The target was 7-carboxy-7-deazaguanine synthase (QueE) from Hyperthermus butylicus.

Target sequence: MSRSARRKTSALNTVLRVVEVFASIQGEGPFTGTYSVFVRLAGCNLRCPFCDTRYAWSLEAGKPLGVEELVEEIARYEPSLVVITGGEPLLQRHPLNSLVEGLESLGLRVQLETNGILPAPARDEQLWRVYHVVSPKDVPVRVPGAKLHPSWVDYARATGRAWFKFLVANEQHVREVAEYVAKLGIPRSRVYIMPLTPEKLDMKELLELHSRIASLAVKWRLNFSPRLHLLVQLP

Starting minibinder sequence: SDEFKKRFEEVVEKMLELFRRYERTGDEKYLEEALRLAEEAVRLARESGDPELINQALNMLNLALLLWIFKTGDPEYLEEADRVLEEAMKIWEEH

This is the structural model for those sequences.
């Protein structure tokens, strides 16, 4: 591709590659239960074996949508929360900042979901002011290349707008998470443990897993996150 | 050898500096150069035979490729990015 064509492509900073936009309930983390619109962005810098949104891994899974058009579509749902997820949304950082600006101009509350490999927002970014749920993938299951950028701990401390969420299956996993967050200086009040749900479980098994992980959260003085959308069979 | 490891470290350090400059400026020239250095890092890591260096280099190359694709909108490197991630996962599973 010629350099001229690359400059034209770069001028599309107001375009996002979007896999899907839909209304549902935020089922995980600190905003569990909130009526939300989910914006799933294309592309991921990881291939996690437990990923339940593998269809968002490729950039080609996304359609190019203008930021203004996307803001209008989101607003029509009248959401209590806009959840930006993906793939890894921070791969599209520049147009993502434009989306956040548009959503905030309408008074909409925004939460980003990220694997935390790319740095936390800078103070002069629109993303600085939104909420973040950071899901490191190097503990307890080590995903290749999944190292949490240290700026997320500093960002959480400086702003109070980031939480850290970990998939766990048993007490050994919880111990590993506890050691990891202690080493990084992440306070327990910012940590969620969430059931790692293997292959399809029946409802009884799913509830038993939730009960077991919730009990461990209490034992280890960590916050518990359900996977509420699985329990109520929502997207 | 030690020579490959030293050269590898120099290339990686330069590449990380270019990523930081790209983050600060948004100037794609830094990302273009970072991509070239990431490819060199992979060559050096492969010549070393060290699976941990190879995995590190492949993940850095994947990140550079994805940032380039998203910045430019150019799908040219998409298949390479997918192959690079697949290889990194394979090495991780083997080691």
């Amino acid at each position: 591709m010629s350099r001229s064509a690359r400059r034209k492509t770069s001028a599309l900073n107001t375009v996002l590659r979007v896999v899907e936009v839909f209304a549902s309930i935020q089922g995980e983390g600190p905003f569990t239960g909130t009526y939300s619109v989910f914006v799933r962005l294309a592309g991921c810098n990881l291939r996690c074996p437990f990923c339940d949104t593998r269809y968002a891994w490729s950039l080609e899974a996304g359609k190019p949508l203008g930021v203004e058009e996307l803001v209008e579509e989101i607003a029509r749902y009248e959401p209590s929360l806009v959840v930006i997820t993906g793939g890894e949304p921070l791969l599209q950082r520049h147009p993502l900042n434009s989306l956040v600006e548009g959503l905030e101009s309408l008074g909409l509350r925004v939460q980003l979901e990220t694997n935390g490999i790319l740095p936390a927002p800078a103070r002069d970014e629109q993303l600085w002011r939104v909420y973040h749920v950071v899901s490191p993938k190097d503990v307890p299951v080590r995903v290749p290349g999944a190292k949490l950028h240290p700026s997320w701990v500093d960002y959480a401390r400086a702003t109070g707008r980031a939480w850290f969420k970990f998939l766990v299956a048993n007490e050994q996993h919880v111990r590993e998470v506890a050691e990891y967050v202690a080493k990084l200086g992440i306070p327990r009040s910012r940590v969620y443990i969430m059931p790692l749900t293997p292959e399809k479980l029946d409802m009884k098994e799913l509830l038993e897993l939730h009960s077991r992980i919730a009990s461990l959260a209490v034992k280890w003085r960590l916050n518990f996150s359900p996977r509420l959308h699985l329990l109520v069979q929502l997207p | 050898s030690d020579e490959f490891k030293k050269r590898f470290e120099e290339v990686v350090e330069k590449m990380l500096e270019l990523f930081r400059r790209y983050e600060r400026t948004g100037d794609e020239k830094y990302l273009e150069e970072a991509l070239r250095l990431a490819e060199e890092a992979v060559r050096l890591a492969r010549e070393s035979g060290d699976p941990e260096l190879i995995n590190q280099a492949l993940n850095m190359l994947n990140l550079a490729l994805l940032l380039w694709i998203f910045k430019t909108g150019d799908p040219e490197y998409l298949e390479e990015a997918d192959r690079v991630l697949e290889e990194a996962m394979k090495i991780w599973e083997e080691h």

All structures and binding outcomes were predicted by computation, and none was measured experimentally.

## Round 1: positions 32 and 74

Binder glutamate 32, in helix 2, was mutated to tyrosine, and aspartate 74, in a loop, to phenylalanine. Neither had assignable contacts, because the starting design could not be placed reliably on the target. The variant was predicted to bind worse. Its placement was also uncertain, leaving no structural explanation, and the starting design remained the current lead.

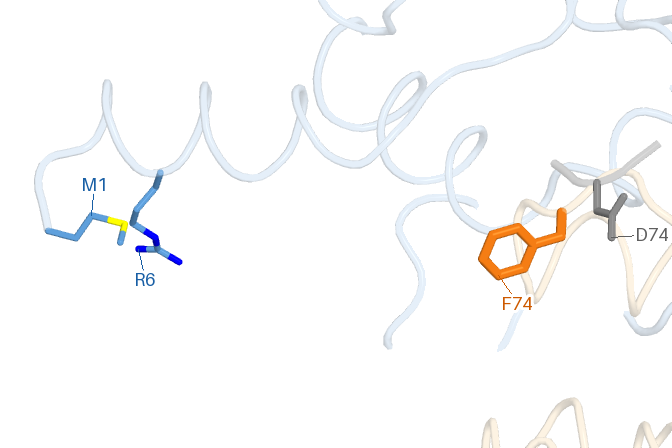
Aspartate 74 to phenylalanine, with the old side chain in gray, the new one in orange, and target Met1 and Arg6 in blue. Throughout, dashed lines are the polar contacts of just the one model drawn; the discussion ignores those that don't recur across predictions.

## Round 2: position 92

The mutation of tryptophan 92 to tyrosine altered a helix 4 residue whose contacts were likewise undefined. By the model, this design was less likely to bind. No dependable interface emerged to explain why, and Trp92 was retained.

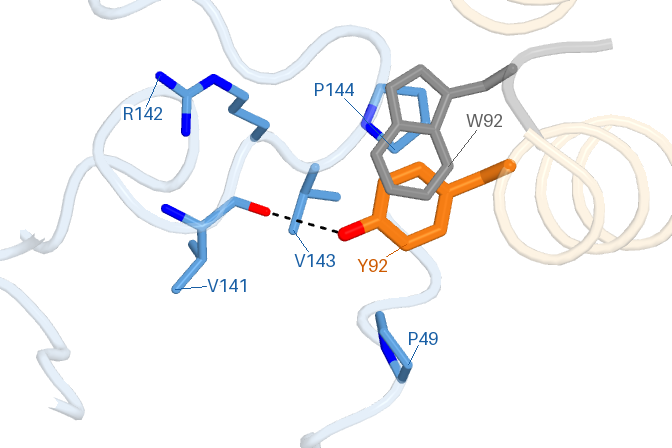
Tryptophan 92 to tyrosine, with target Pro49 and Val141 to Pro144.

## Round 3: positions 63 and 89

Two mutations were combined, leucine 63 to isoleucine in helix 3 and methionine 89 to tryptophan in helix 4, again at sites without established contacts. The design was predicted to bind far better and became the current lead.

The binder now had a defined position. Its Ile63 rested against target Asn45, Leu91 and Leu118, while Trp89 lay against target Arg47, Pro49, Val143 and Pro144 and hydrogen-bonded to the Arg47 backbone. An indole offers a broad surface and a hydrogen-bond donor that methionine lacks, so it plausibly anchored the binder between two target loops. Neither mutation was tested alone, however, and the credit could not be divided.

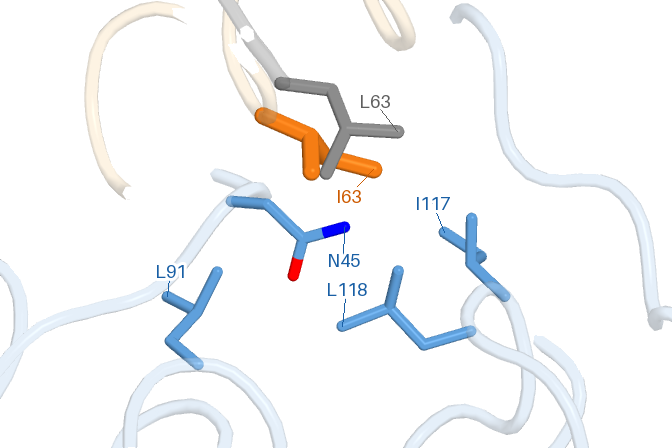
Leucine 63 to isoleucine, with target Asn45, Leu91, Ile117 and Leu118.

## Round 4: positions 59 and 89

This round paired asparagine 59 to aspartate with tryptophan 89 to methionine. Binder Asn59, in helix 3, had touched target Gly145 and hydrogen-bonded to the backbone of target Asn45, and Trp89 had bridged the two loops. Predicted binding was far worse, and both mutations were discarded. The complex was no longer well defined. Removing the indole, placing a charge beside the target backbone, or both could have been responsible.

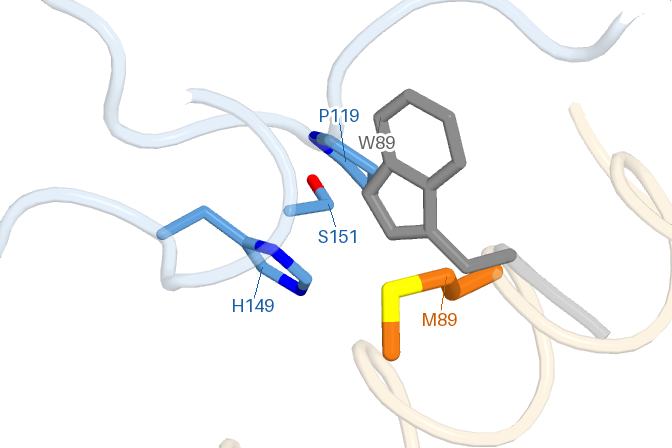
Tryptophan 89 to methionine, with the old binder superposed on the new pose and target Pro119, His149 and Ser151 drawn.

## Round 5: positions 52 and 89

Glutamate 52 to glutamine, in helix 3, accompanied tryptophan 89 to methionine. Unlike Trp89, Glu52 had made no persistent target contact. The model rated this variant far less likely to bind, and the current lead stood. Once more the binder lacked a reliable position. The loss of Trp89, shared with round 4, was the likeliest cause, although it was not isolated.

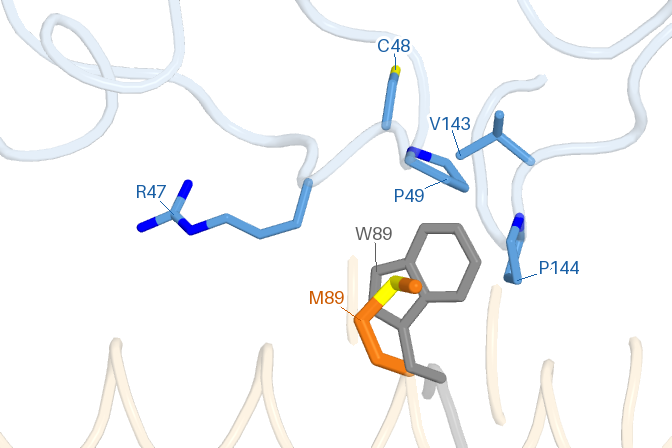
Tryptophan 89 to methionine, with target Arg47, Cys48, Pro49, Val143 and Pro144.

## Round 6: position 69

In helix 3, isoleucine 69, which lay against target Leu59, was mutated to phenylalanine. The design was predicted to bind far worse and was dropped. No trustworthy arrangement of the complex remained. A bare phenyl ring may have suited this site less well than a branched aliphatic chain, but no contacts were available to confirm this.

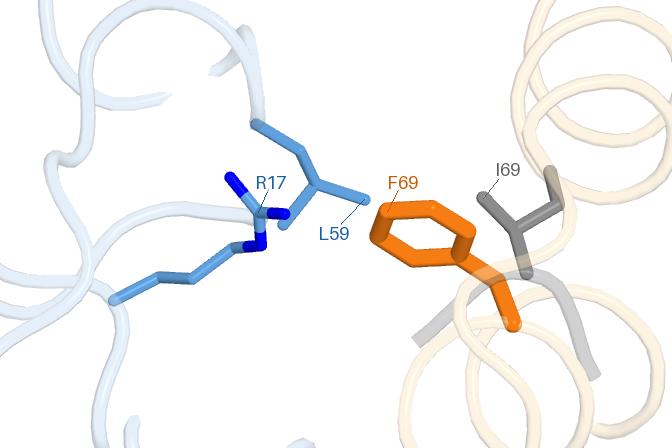
Isoleucine 69 to phenylalanine, with target Arg17 and Leu59.

## Round 7: position 56

Glutamine 56 to methionine changed a helix 3 residue that had only grazed target Gly145 and Lys147. Binding became far less likely, by the model, so Gln56 stayed. The variant could not be positioned with confidence. The polar amide may have mattered, though such faint contacts did not explain so large an effect.

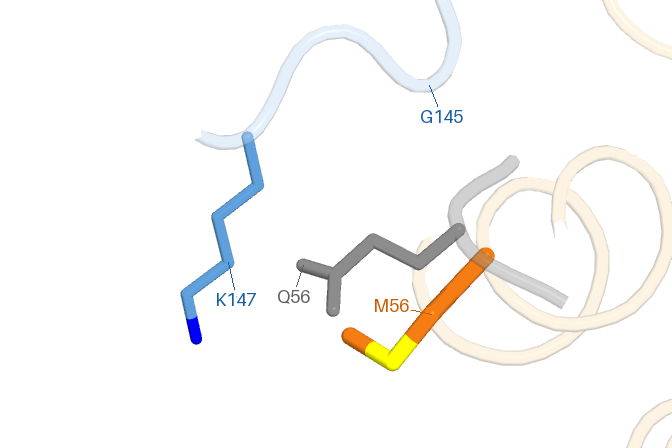
Glutamine 56 to methionine, with target Gly145 and Lys147.

## Round 8: position 69

Isoleucine 69 to tyrosine again replaced the side chain resting on target Leu59. This variant was predicted to bind better and became the current lead.

Tyr69 kept the Leu59 contact, and elsewhere binder Glu23 came against target His94. Given the phenylalanine result, aromatic bulk alone could not account for the gain. The hydroxyl perhaps made the ring more compatible with a partly exposed site, although no hydrogen bond from it to the target was seen.

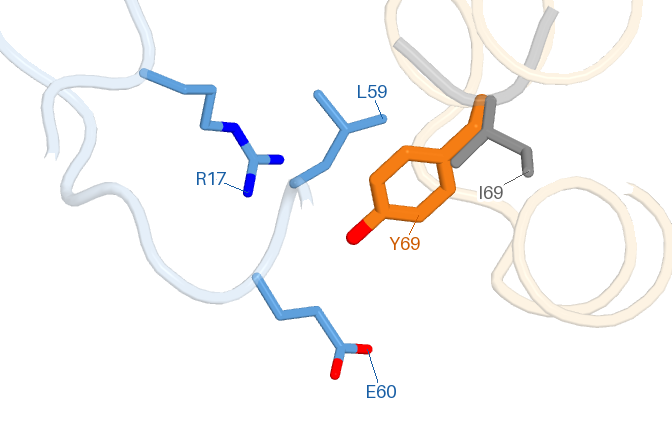
Isoleucine 69 to tyrosine, with target Arg17, Leu59 and Glu60.

## Round 9: position 16

Leucine 16, a helix 1 residue in contact with target Pro119, was mutated to valine. The prediction was for far worse binding, and Leu16 was kept.

Val16 touched target Pro119 and His149. Binder Glu9 gained a salt bridge to target Lys147, while binder Asn59 lost its contact with target Gly145, among other shifts. These mixed changes did not explain the decline. Valine's shorter reach and lower helix propensity were possible causes.

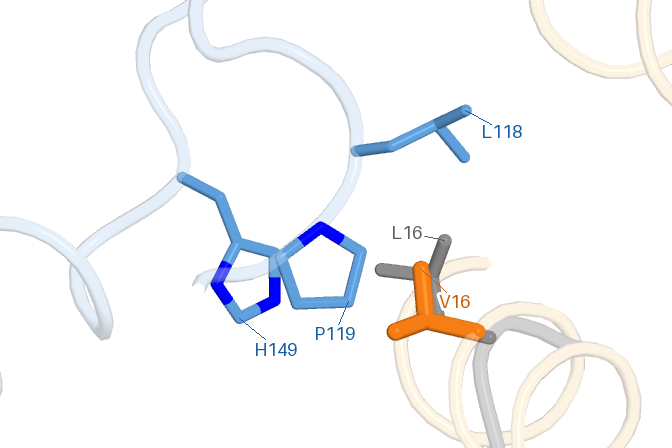
Leucine 16 to valine, with target Leu118, Pro119 and His149.

## Round 10: position 55

Asparagine 55 to threonine altered a helix 3 residue that sat against target Pro144. By the model, the design was far more likely to bind, and it took over as the current lead.

Thr55 preserved that contact and added a hydrogen bond to the backbone of target Gly145. Binder Gln56 also settled against Gly145, and binder Glu23 was no longer close to the like-charged target Glu125. The short side chain probably let the helix fit this loop more closely, where glycine leaves the backbone accessible.

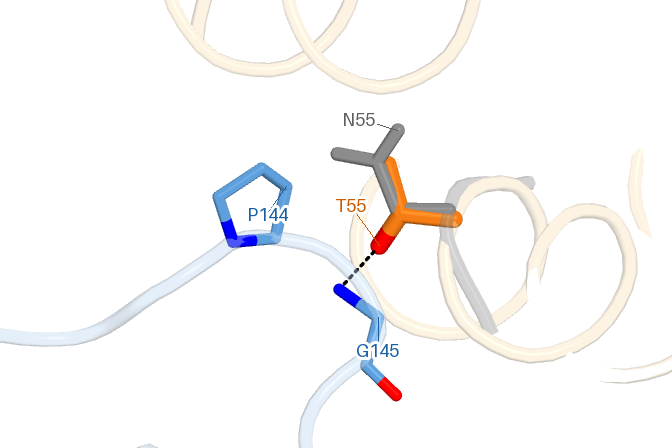
Asparagine 55 to threonine, with target Pro144 and Gly145.

## Round 11: position 70

Phenylalanine 70, in helix 3, was mutated to leucine. Its ring had contacted target Arg17, Leu59, Leu91 and Gln92. Better binding was predicted, making this the current lead.

Leu70 retained only Arg17 and Leu59, while binder Glu13 gained a contact with target His149. The smaller hydrophobic residue may have let the binder seat more comfortably overall, despite touching less of the target itself.

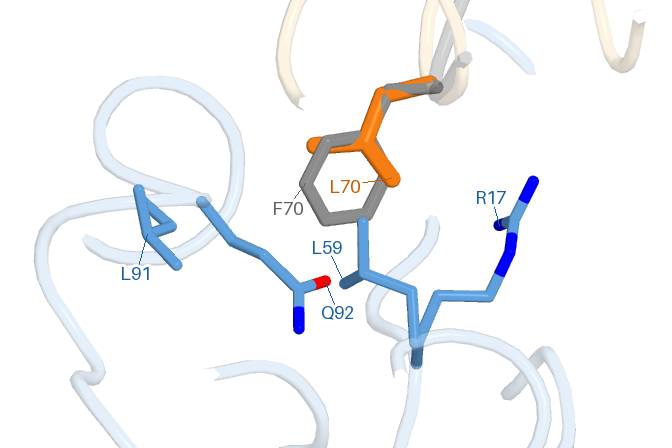
Phenylalanine 70 to leucine, with target Arg17, Leu59, Leu91 and Gln92.

## Round 12: position 66

Leucine 66 to serine replaced a helix 3 side chain lying against target Leu59 and Leu91. Predicted binding was essentially unchanged, and the mutation was not carried forward.

Ser66 merely brushed Leu59. Binder Asn59 and Asn62 gained packing against target Asn45, and binder Leu78 against target Leu59, whereas contacts with target Arg142 and His149 were lost. Neighbouring residues may have compensated for the missing leucine.

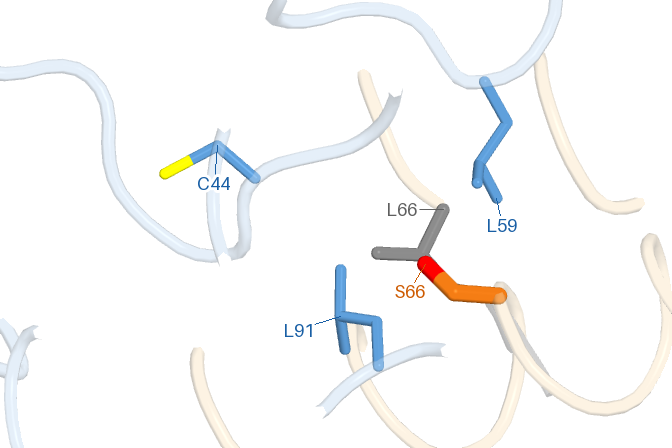
Leucine 66 to serine, with target Cys44, Leu59 and Leu91.

## Round 13: position 20

In helix 1, arginine 20, which had scarcely reached target Ala122 and Asp124, was mutated to tryptophan. The model found the variant about as likely to bind, and the current lead was retained.

Trp20 lay against target Arg93 and Glu125, but binder Glu52 lost its salt bridge to target Arg142, and binder Gln56 withdrew from target Gly145 and Lys147. Gains and losses appeared to cancel.

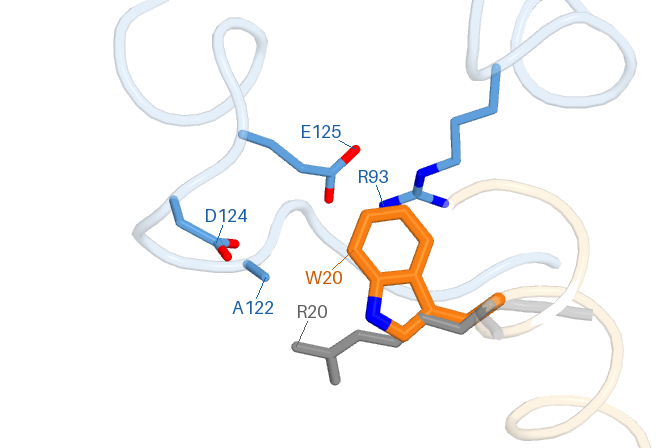
Arginine 20 to tryptophan, with target Arg93, Ala122, Asp124 and Glu125.

## Round 14: position 88

Alanine 88 to isoleucine enlarged a helix 4 residue in marginal contact with target Pro144. The design was predicted to bind about equally well and was not adopted.

Ile88 met Pro144 more fully, and binder Asn62 hydrogen-bonded to the backbone of target Asn45. Losses elsewhere, including the salt bridge from binder Glu52 to target Arg142, probably offset these additions.

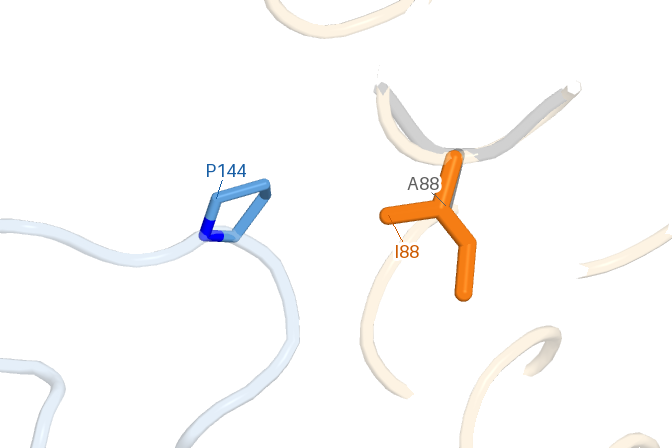
Alanine 88 to isoleucine, with target Pro144.

## What the predictions favored

The best design came from round 11 and was predicted to bind far better than the start, with a confidently modelled interface. It carried asparagine 55 to threonine, leucine 63 to isoleucine, isoleucine 69 to tyrosine, phenylalanine 70 to leucine and methionine 89 to tryptophan.

Final sequence: SDEFKKRFEEVVEKMLELFRRYERTGDEKYLEEALRLAEEAVRLARESGDPELITQALNMLNIALLLWYLKTGDPEYLEEADRVLEEAWKIWEEH

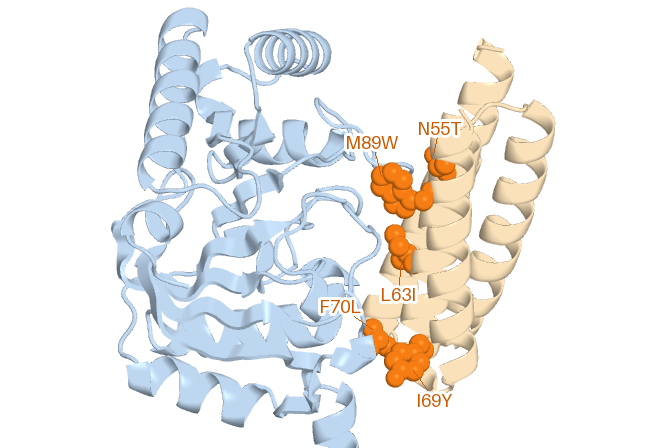
The final complex, with the target in pale blue, the binder in pale orange and side chains differing from the start as orange spheres.

The predictions favored an interface carried mainly by binder helices 3 and 4, combining nonpolar packing with hydrogen bonds to the backbone of target loops. Those bonds came from a large indole at binder position 89, a small polar threonine at 55 and a neutral amide at 59. Aliphatic Ile63, introduced together with Trp89, covered target Leu91 and Leu118. Beside target Leu59, tyrosine was preferred at binder position 69 and leucine at 70. Helix 1 added Leu16 against target Pro119, and binder Glu9, Glu23, Glu52 and Asp82 paired with target Lys147, Arg93, Arg142 and Arg47, respectively.

Extra bulk at binder positions 20 and 88 brought no predicted benefit, and position 66 tolerated serine. The predictions argued against phenylalanine at 69, methionine at 56, valine at 16 and both combinations that returned position 89 to methionine.